The target is a UBA domain-containing protein from leotiomyceta.

Target sequence: MSQSVLDQLLEMGFDKQRAQLAVKKSDGLPDAMDWLEKNQDTDLEELLAEEEAGPSVSKVEGDVVAMSLVCNECNKKFRSQREAEFHANKSGHSDFAESTEEIAPLTAEEKQQRLAELREKVKAKRANQAVVDKEEQKRNEVRFVFWNNLIF

Starting minibinder sequence: SEDAEELKYLILLMSRVLFKQARKNGGGPLPENTQKFTKAILKRIVYLAEKRGVDVDRLRRAYDEFIEKAKKGFSEEEVFLFMFTMFKIIYN

All structures and outcomes here are computed predictions, and none has been tested by experiment.

What Thr34Arg does to predicted binding is strengthen it. On binder helix 2, threonine only grazes target Gln40. The longer arginine rests against Gln40 and forms a salt bridge with target Asp41, so added reach and complementary charge probably account for the gain. This variant replaces the starting design as the baseline.

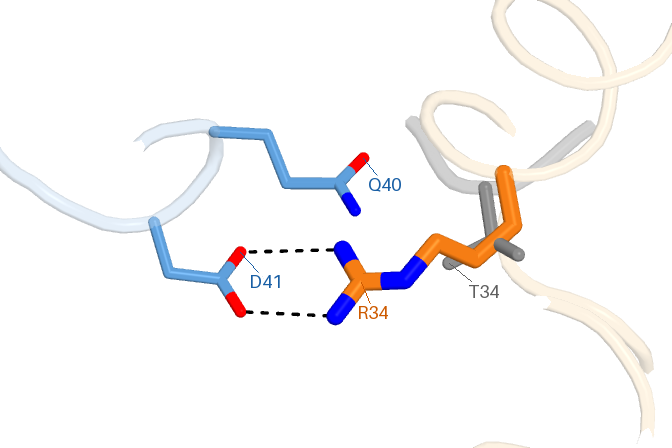
Thr34Arg beside target Gln40 and Asp41, with the old side chain in gray, the new one in orange and target residues in blue. In every panel, a dashed line is a polar contact in that particular model; the text counts only contacts that most of the models share.

Binding is next computed for Val17Ile with Phe37Gln, and the result is a large loss relative to the baseline. Val17 on helix 1 originally meets target Glu37, while Phe37 on helix 2 lies against target Phe14, Leu36 and Glu37. The variant cannot be placed reliably on the target. A polar amide may suit that largely hydrophobic patch poorly, though isoleucine could also contribute.

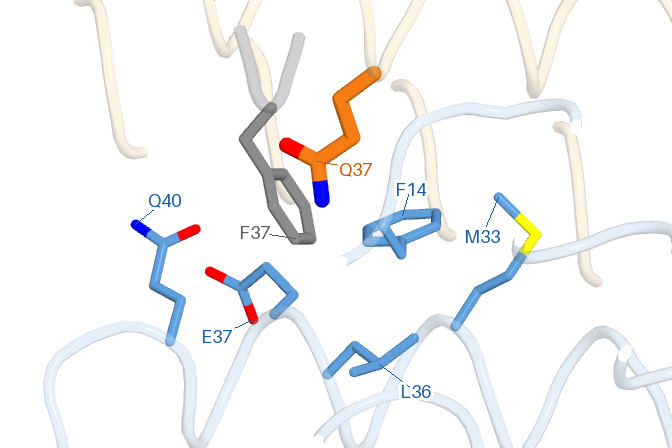
Phe37Gln with target Phe14, Met33, Leu36, Glu37 and Gln40.

From what the model says, Glu6Met with Leu12Phe likely enhances binding. Both sit on helix 1. Methionine keeps glutamate's contact with target Pro30 and adds Leu29, a fitting neighbor for a nonpolar chain. Phenylalanine retains leucine's contacts with target Asn140 and Phe144 and extends to Gln137 and Glu141. Either substitution could be responsible, and both enter the baseline.

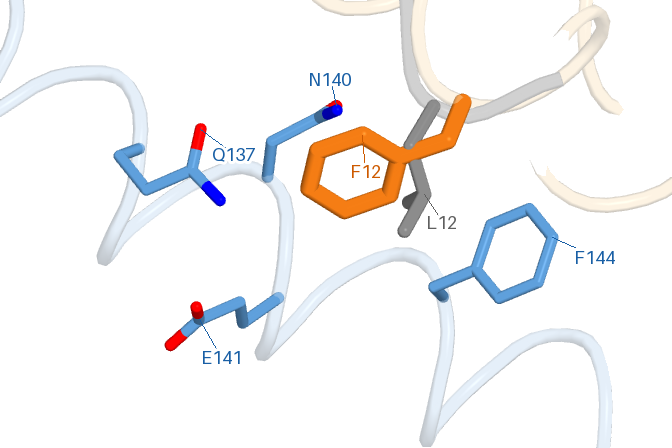
Leu12Phe among target Gln137, Asn140, Glu141 and Phe144.

Should Glu50Arg and Phe84Tyr be adopted, the target is expected to be held about equally tightly. Position 50 on helix 2 makes no lasting contact with either charge. On helix 4, tyrosine keeps phenylalanine's contact with target Leu150 but loses Trp147, at no evident net cost. Neither substitution is kept.

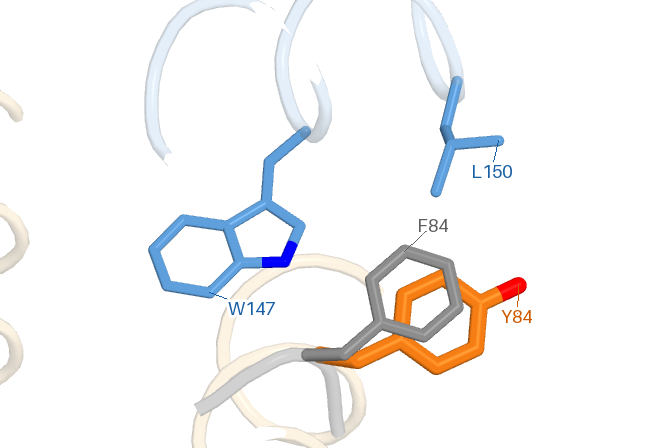
Phe84Tyr beside target Trp147 and Leu150.

When Met6Val and Ala40Ile go into the binder, predicted affinity falls. The shorter valine loses target Leu29 and only brushes Pro30. On helix 2, isoleucine meets target Met12 and Phe14 just as alanine does, adding bulk without new partners. Lost reach or crowding could explain the decline, and the baseline stands.

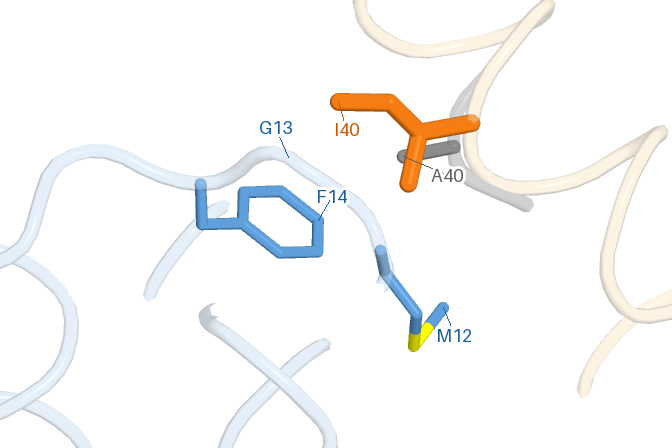
Ala40Ile with target Met12, Gly13 and Phe14.

Note on Ser15Asp: it leaves modelled affinity about as is. This helix 1 position trades a hydrogen bond to target Asn140 for a salt bridge with Arg143 and a hydrogen bond to Trp147. Some packing elsewhere is lost, including binder Ile11 against target Phe144, so the changes may cancel. Serine stays.

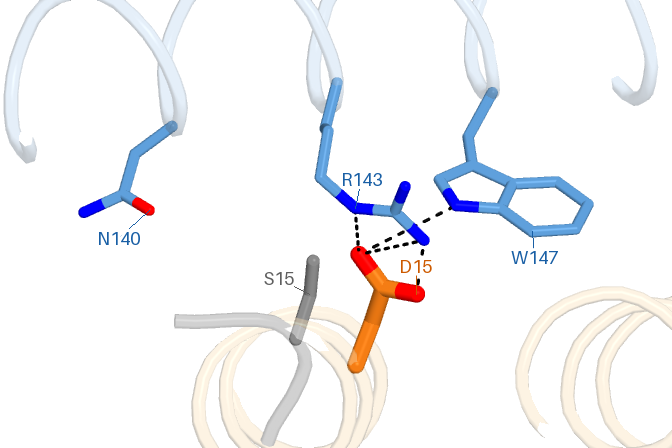
Ser15Asp near target Asn140, Arg143 and Trp147.

What Ile11Leu and Phe87Leu do to computed binding is strengthen it. Position 11 on helix 1 still touches target Phe144. On helix 4, Leu87 keeps target Phe144, Trp147 and Ile151 while giving up Asn148. Binder Ser15 now reaches target Phe144, and binder Phe19 reaches target Trp147, suggesting that the pair lets this aromatic surface settle closer. Both join the baseline.

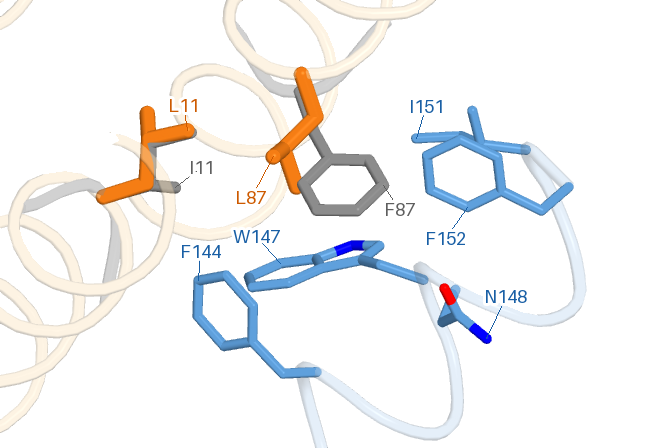
Phe87Leu and Ile11Leu with target Phe144, Trp147, Asn148, Ile151 and Phe152.

For Arg23Gln, the predicted result is a large loss of binding relative to the baseline. Arg23 on helix 1 lies against target Arg139 despite their like charges, whereas glutamine hydrogen bonds to target Asn140. That exchange looks favorable and does not explain the result. Binder Tyr9, Leu11 and Phe12 all lose contacts, which may reflect a wider shift of the interface. Arginine stays.

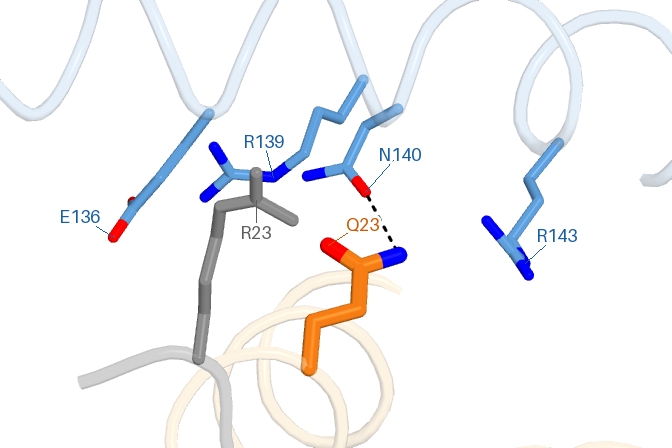
Arg23Gln near target Glu136, Arg139, Asn140 and Arg143.

According to the model, Glu76Lys with Tyr91Phe likely diminishes binding greatly. On helix 4, Glu76 skims target Arg143 and Tyr91 rests on target Phe152, but neither replacement holds a steady contact. A positive charge near Arg143 and the lost aromatic packing are both plausible causes. The pair is dropped.

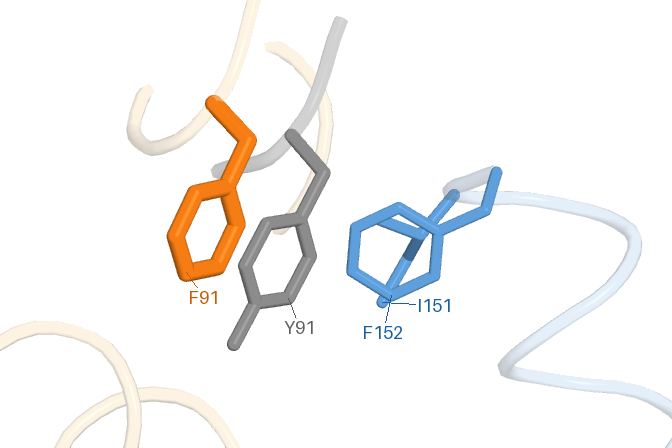
Tyr91Phe beside target Ile151 and Phe152.

Should Phe12Arg and Phe19Arg be adopted, the target is predicted to be held far more weakly. Position 12 gives up its broad packing and only grazes target Gln137. Further along helix 1, Phe19 lies against target Arg143 and Trp147, while its replacement hydrogen bonds to Asn140 but brings positive charge close to Arg139 and Arg143. Repulsion and lost packing may both contribute, and the baseline is unchanged.

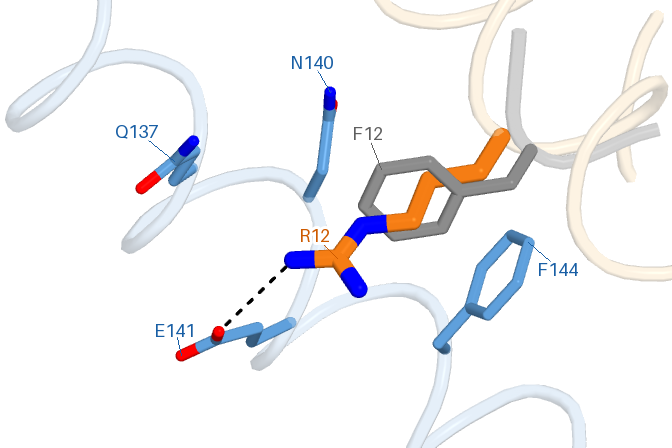
Phe12Arg among target Gln137, Asn140, Glu141 and Phe144.

When Tyr9Ser and Val17Asn go into helix 1, computed affinity roughly holds. Serine loses tyrosine's packing and hydrogen bonds with target Pro30 and Asp34. Asparagine keeps valine's contact with target Glu37 and adds a hydrogen bond to Gln40. Either the tyrosine contributes little or the new contacts compensate. Neither substitution is carried forward.

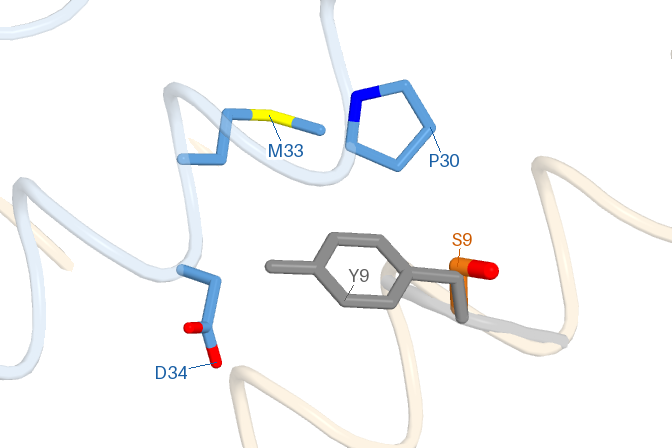
Tyr9Ser with target Pro30, Met33 and Asp34.

Note on Arg23Gln with Asn33Ser: the pair sharply weakens predicted affinity. Position 23 again moves from target Arg139 to Asn140. On helix 2, the shorter serine loses asparagine's hydrogen bonds to target Asp41 and the Gln40 backbone. Since Arg23Gln alone already causes a large loss, the cost of serine is unknown. Both are set aside.

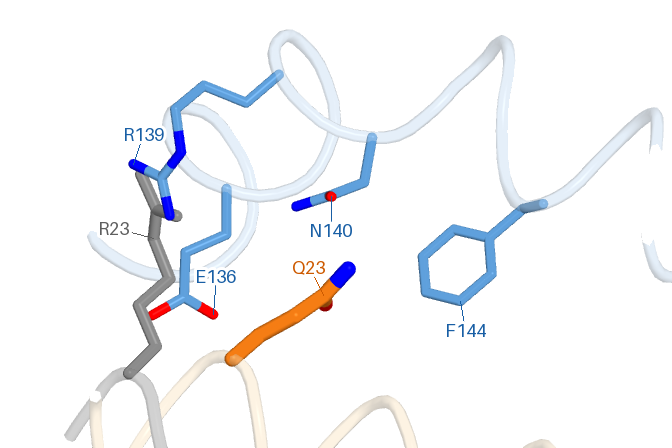
Arg23Gln near target Glu136, Arg139, Asn140 and Phe144.

What Arg34Lys and Phe37Tyr do to modelled binding is weaken it. Lysine preserves arginine's contact with target Gln40 and its salt bridge to Asp41. Tyrosine keeps the ring's packing partners and adds a hydrogen bond to the backbone of target Met33. These contacts do not explain the decline, although burying a hydroxyl can be costly. The baseline stands.

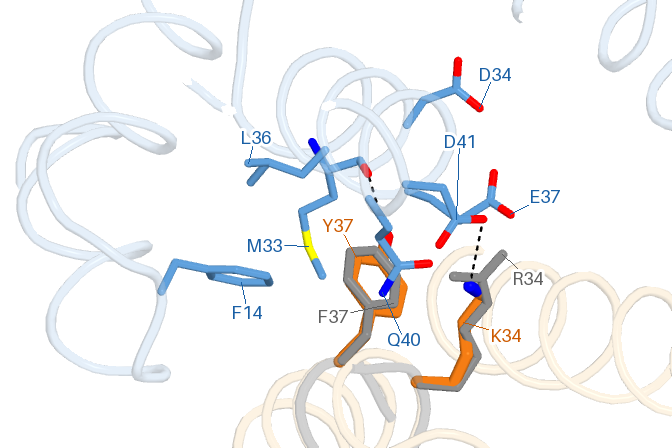
Phe37Tyr and Arg34Lys with target Phe14, Met33, Leu36, Glu37, Gln40 and Asp41.

Binding is computed for Phe80Met, and the result is near parity with the baseline. On helix 4, methionine keeps the contact with target Trp147 and loses Phe146. A flexible nonpolar chain seems sufficient here, but it offers no advantage, so phenylalanine stays.

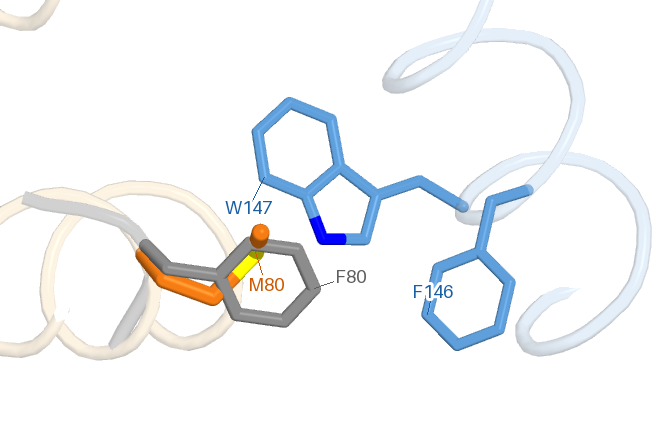
Phe80Met beside target Phe146 and Trp147.

From what the model says, Phe19Arg with Phe37Leu likely diminishes binding severely. No reliable arrangement of the complex emerges, so the new contacts are unknown. The variant removes one ring from target Arg143 and Trp147 and another from the patch around target Phe14 and Leu36, possibly loosening both regions at once. It is not kept.

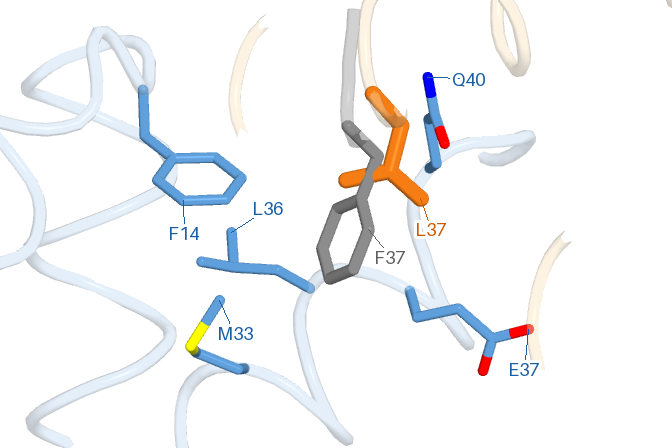
Phe37Leu with target Phe14, Met33, Leu36, Glu37 and Gln40.

Should Phe12Gln be adopted, the target is expected to be held about as tightly. Glutamine keeps the contact with target Phe144, and its backbone still hydrogen bonds to Asn140, though the ring's other packing disappears. Binder Arg16 now lies against target Gln137 and Asn140, perhaps compensating, while losing its salt bridge to Glu37. A ring appears unnecessary at position 12, but the baseline retains it.

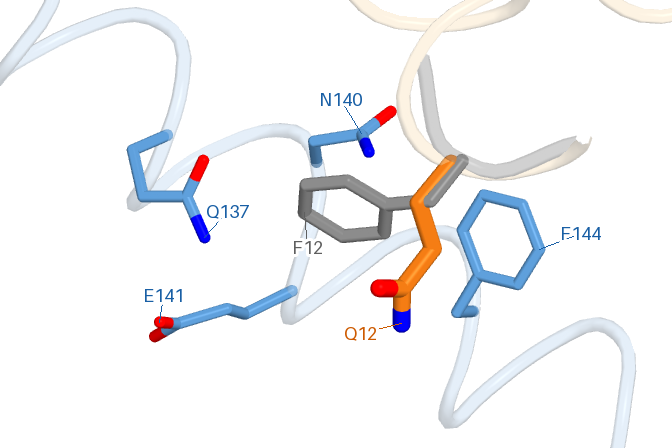
Phe12Gln among target Gln137, Asn140, Glu141 and Phe144.

When Leu13Phe and Lys20Glu go into helix 1, predicted affinity falls steeply. Phenylalanine keeps leucine's contacts with target Met33 and Glu37 and adds Asp34. Lys20 forms salt bridges with target Glu37 and Asp133, whereas glutamate puts negative charge beside both, despite a new hydrogen bond to Gln129. Charge reversal is the likelier cause, though it is not tested alone. Both substitutions are dropped.

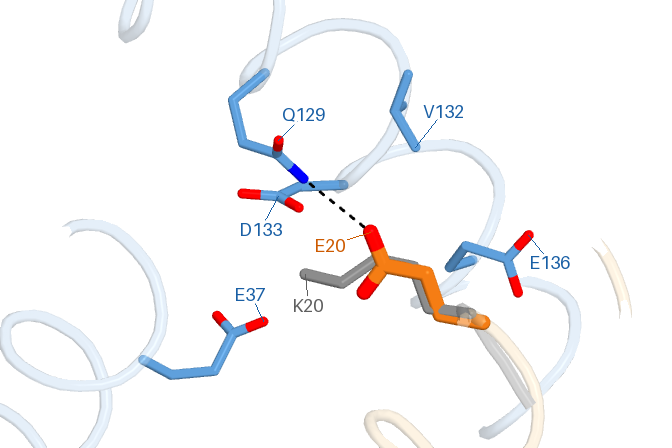
Lys20Glu with target Glu37, Gln129, Val132, Asp133 and Glu136.

Note on Arg16Asp with Phe37Met: the pair greatly weakens computed affinity. In the baseline, Arg16 on helix 1 pairs with target Asp34 and Glu37 and hydrogen bonds to Gln137. The variant has no dependable placement, but aspartate would presumably repel those acids, and methionine may cover the patch at target Phe14 less well than a ring. Neither is kept.

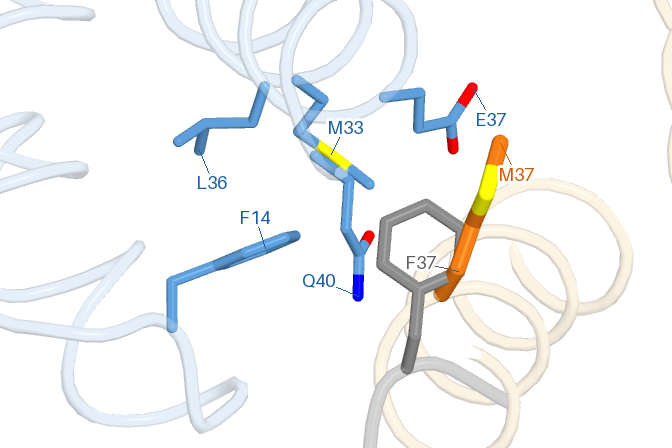
Phe37Met with target Phe14, Met33, Leu36, Glu37 and Gln40.

The best design carries Glu6Met, Ile11Leu, Leu12Phe, Thr34Arg and Phe87Leu. It is predicted to bind far better than the starting design, and its interface is modelled with confidence.

Final sequence: SEDAEMLKYLLFLMSRVLFKQARKNGGGPLPENRQKFTKAILKRIVYLAEKRGVDVDRLRRAYDEFIEKAKKGFSEEEVFLFMFTMLKIIYN

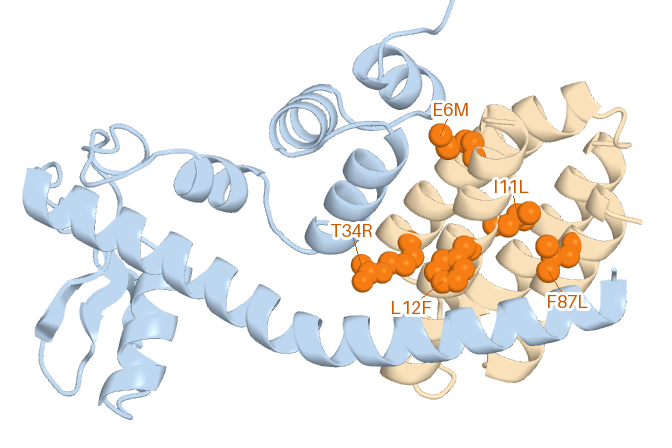
The whole final complex, with the target in pale blue, the binder in pale orange and side chains that differ from the start as orange spheres.

The predictions favor a binder that meets the target's acids with long, positive side chains: Arg16 at target Asp34 and Glu37, Lys20 at target Glu37 and Asp133, and Arg34 at target Asp41. Of these, only Arg34 is tested in isolation. Binder Arg23 is also strongly favored over glutamine, despite its positive neighbor.

They also favor nonpolar packing in two regions. In one, binder Phe37 covers target Phe14 and Leu36, a small Ala40 meets target Met12, and binder Met6 reaches target Leu29 and Pro30. In the other, binder Leu11, Phe12, Phe19, Leu87 and Tyr91 line the target stretch bearing Phe144, Trp147, Ile151 and Phe152. There is latitude for glutamine at binder position 12, aspartate at 15 and methionine at 80.

The predictions argue against acids at binder positions 16 and 20, arginine at 19 and any tested replacement of Phe37, though all of this evidence comes from paired substitutions. The same caution applies to Met6Val with Ala40Ile and to Glu76Lys with Tyr91Phe. An added hydrogen bond or salt bridge does not by itself ensure better predicted binding.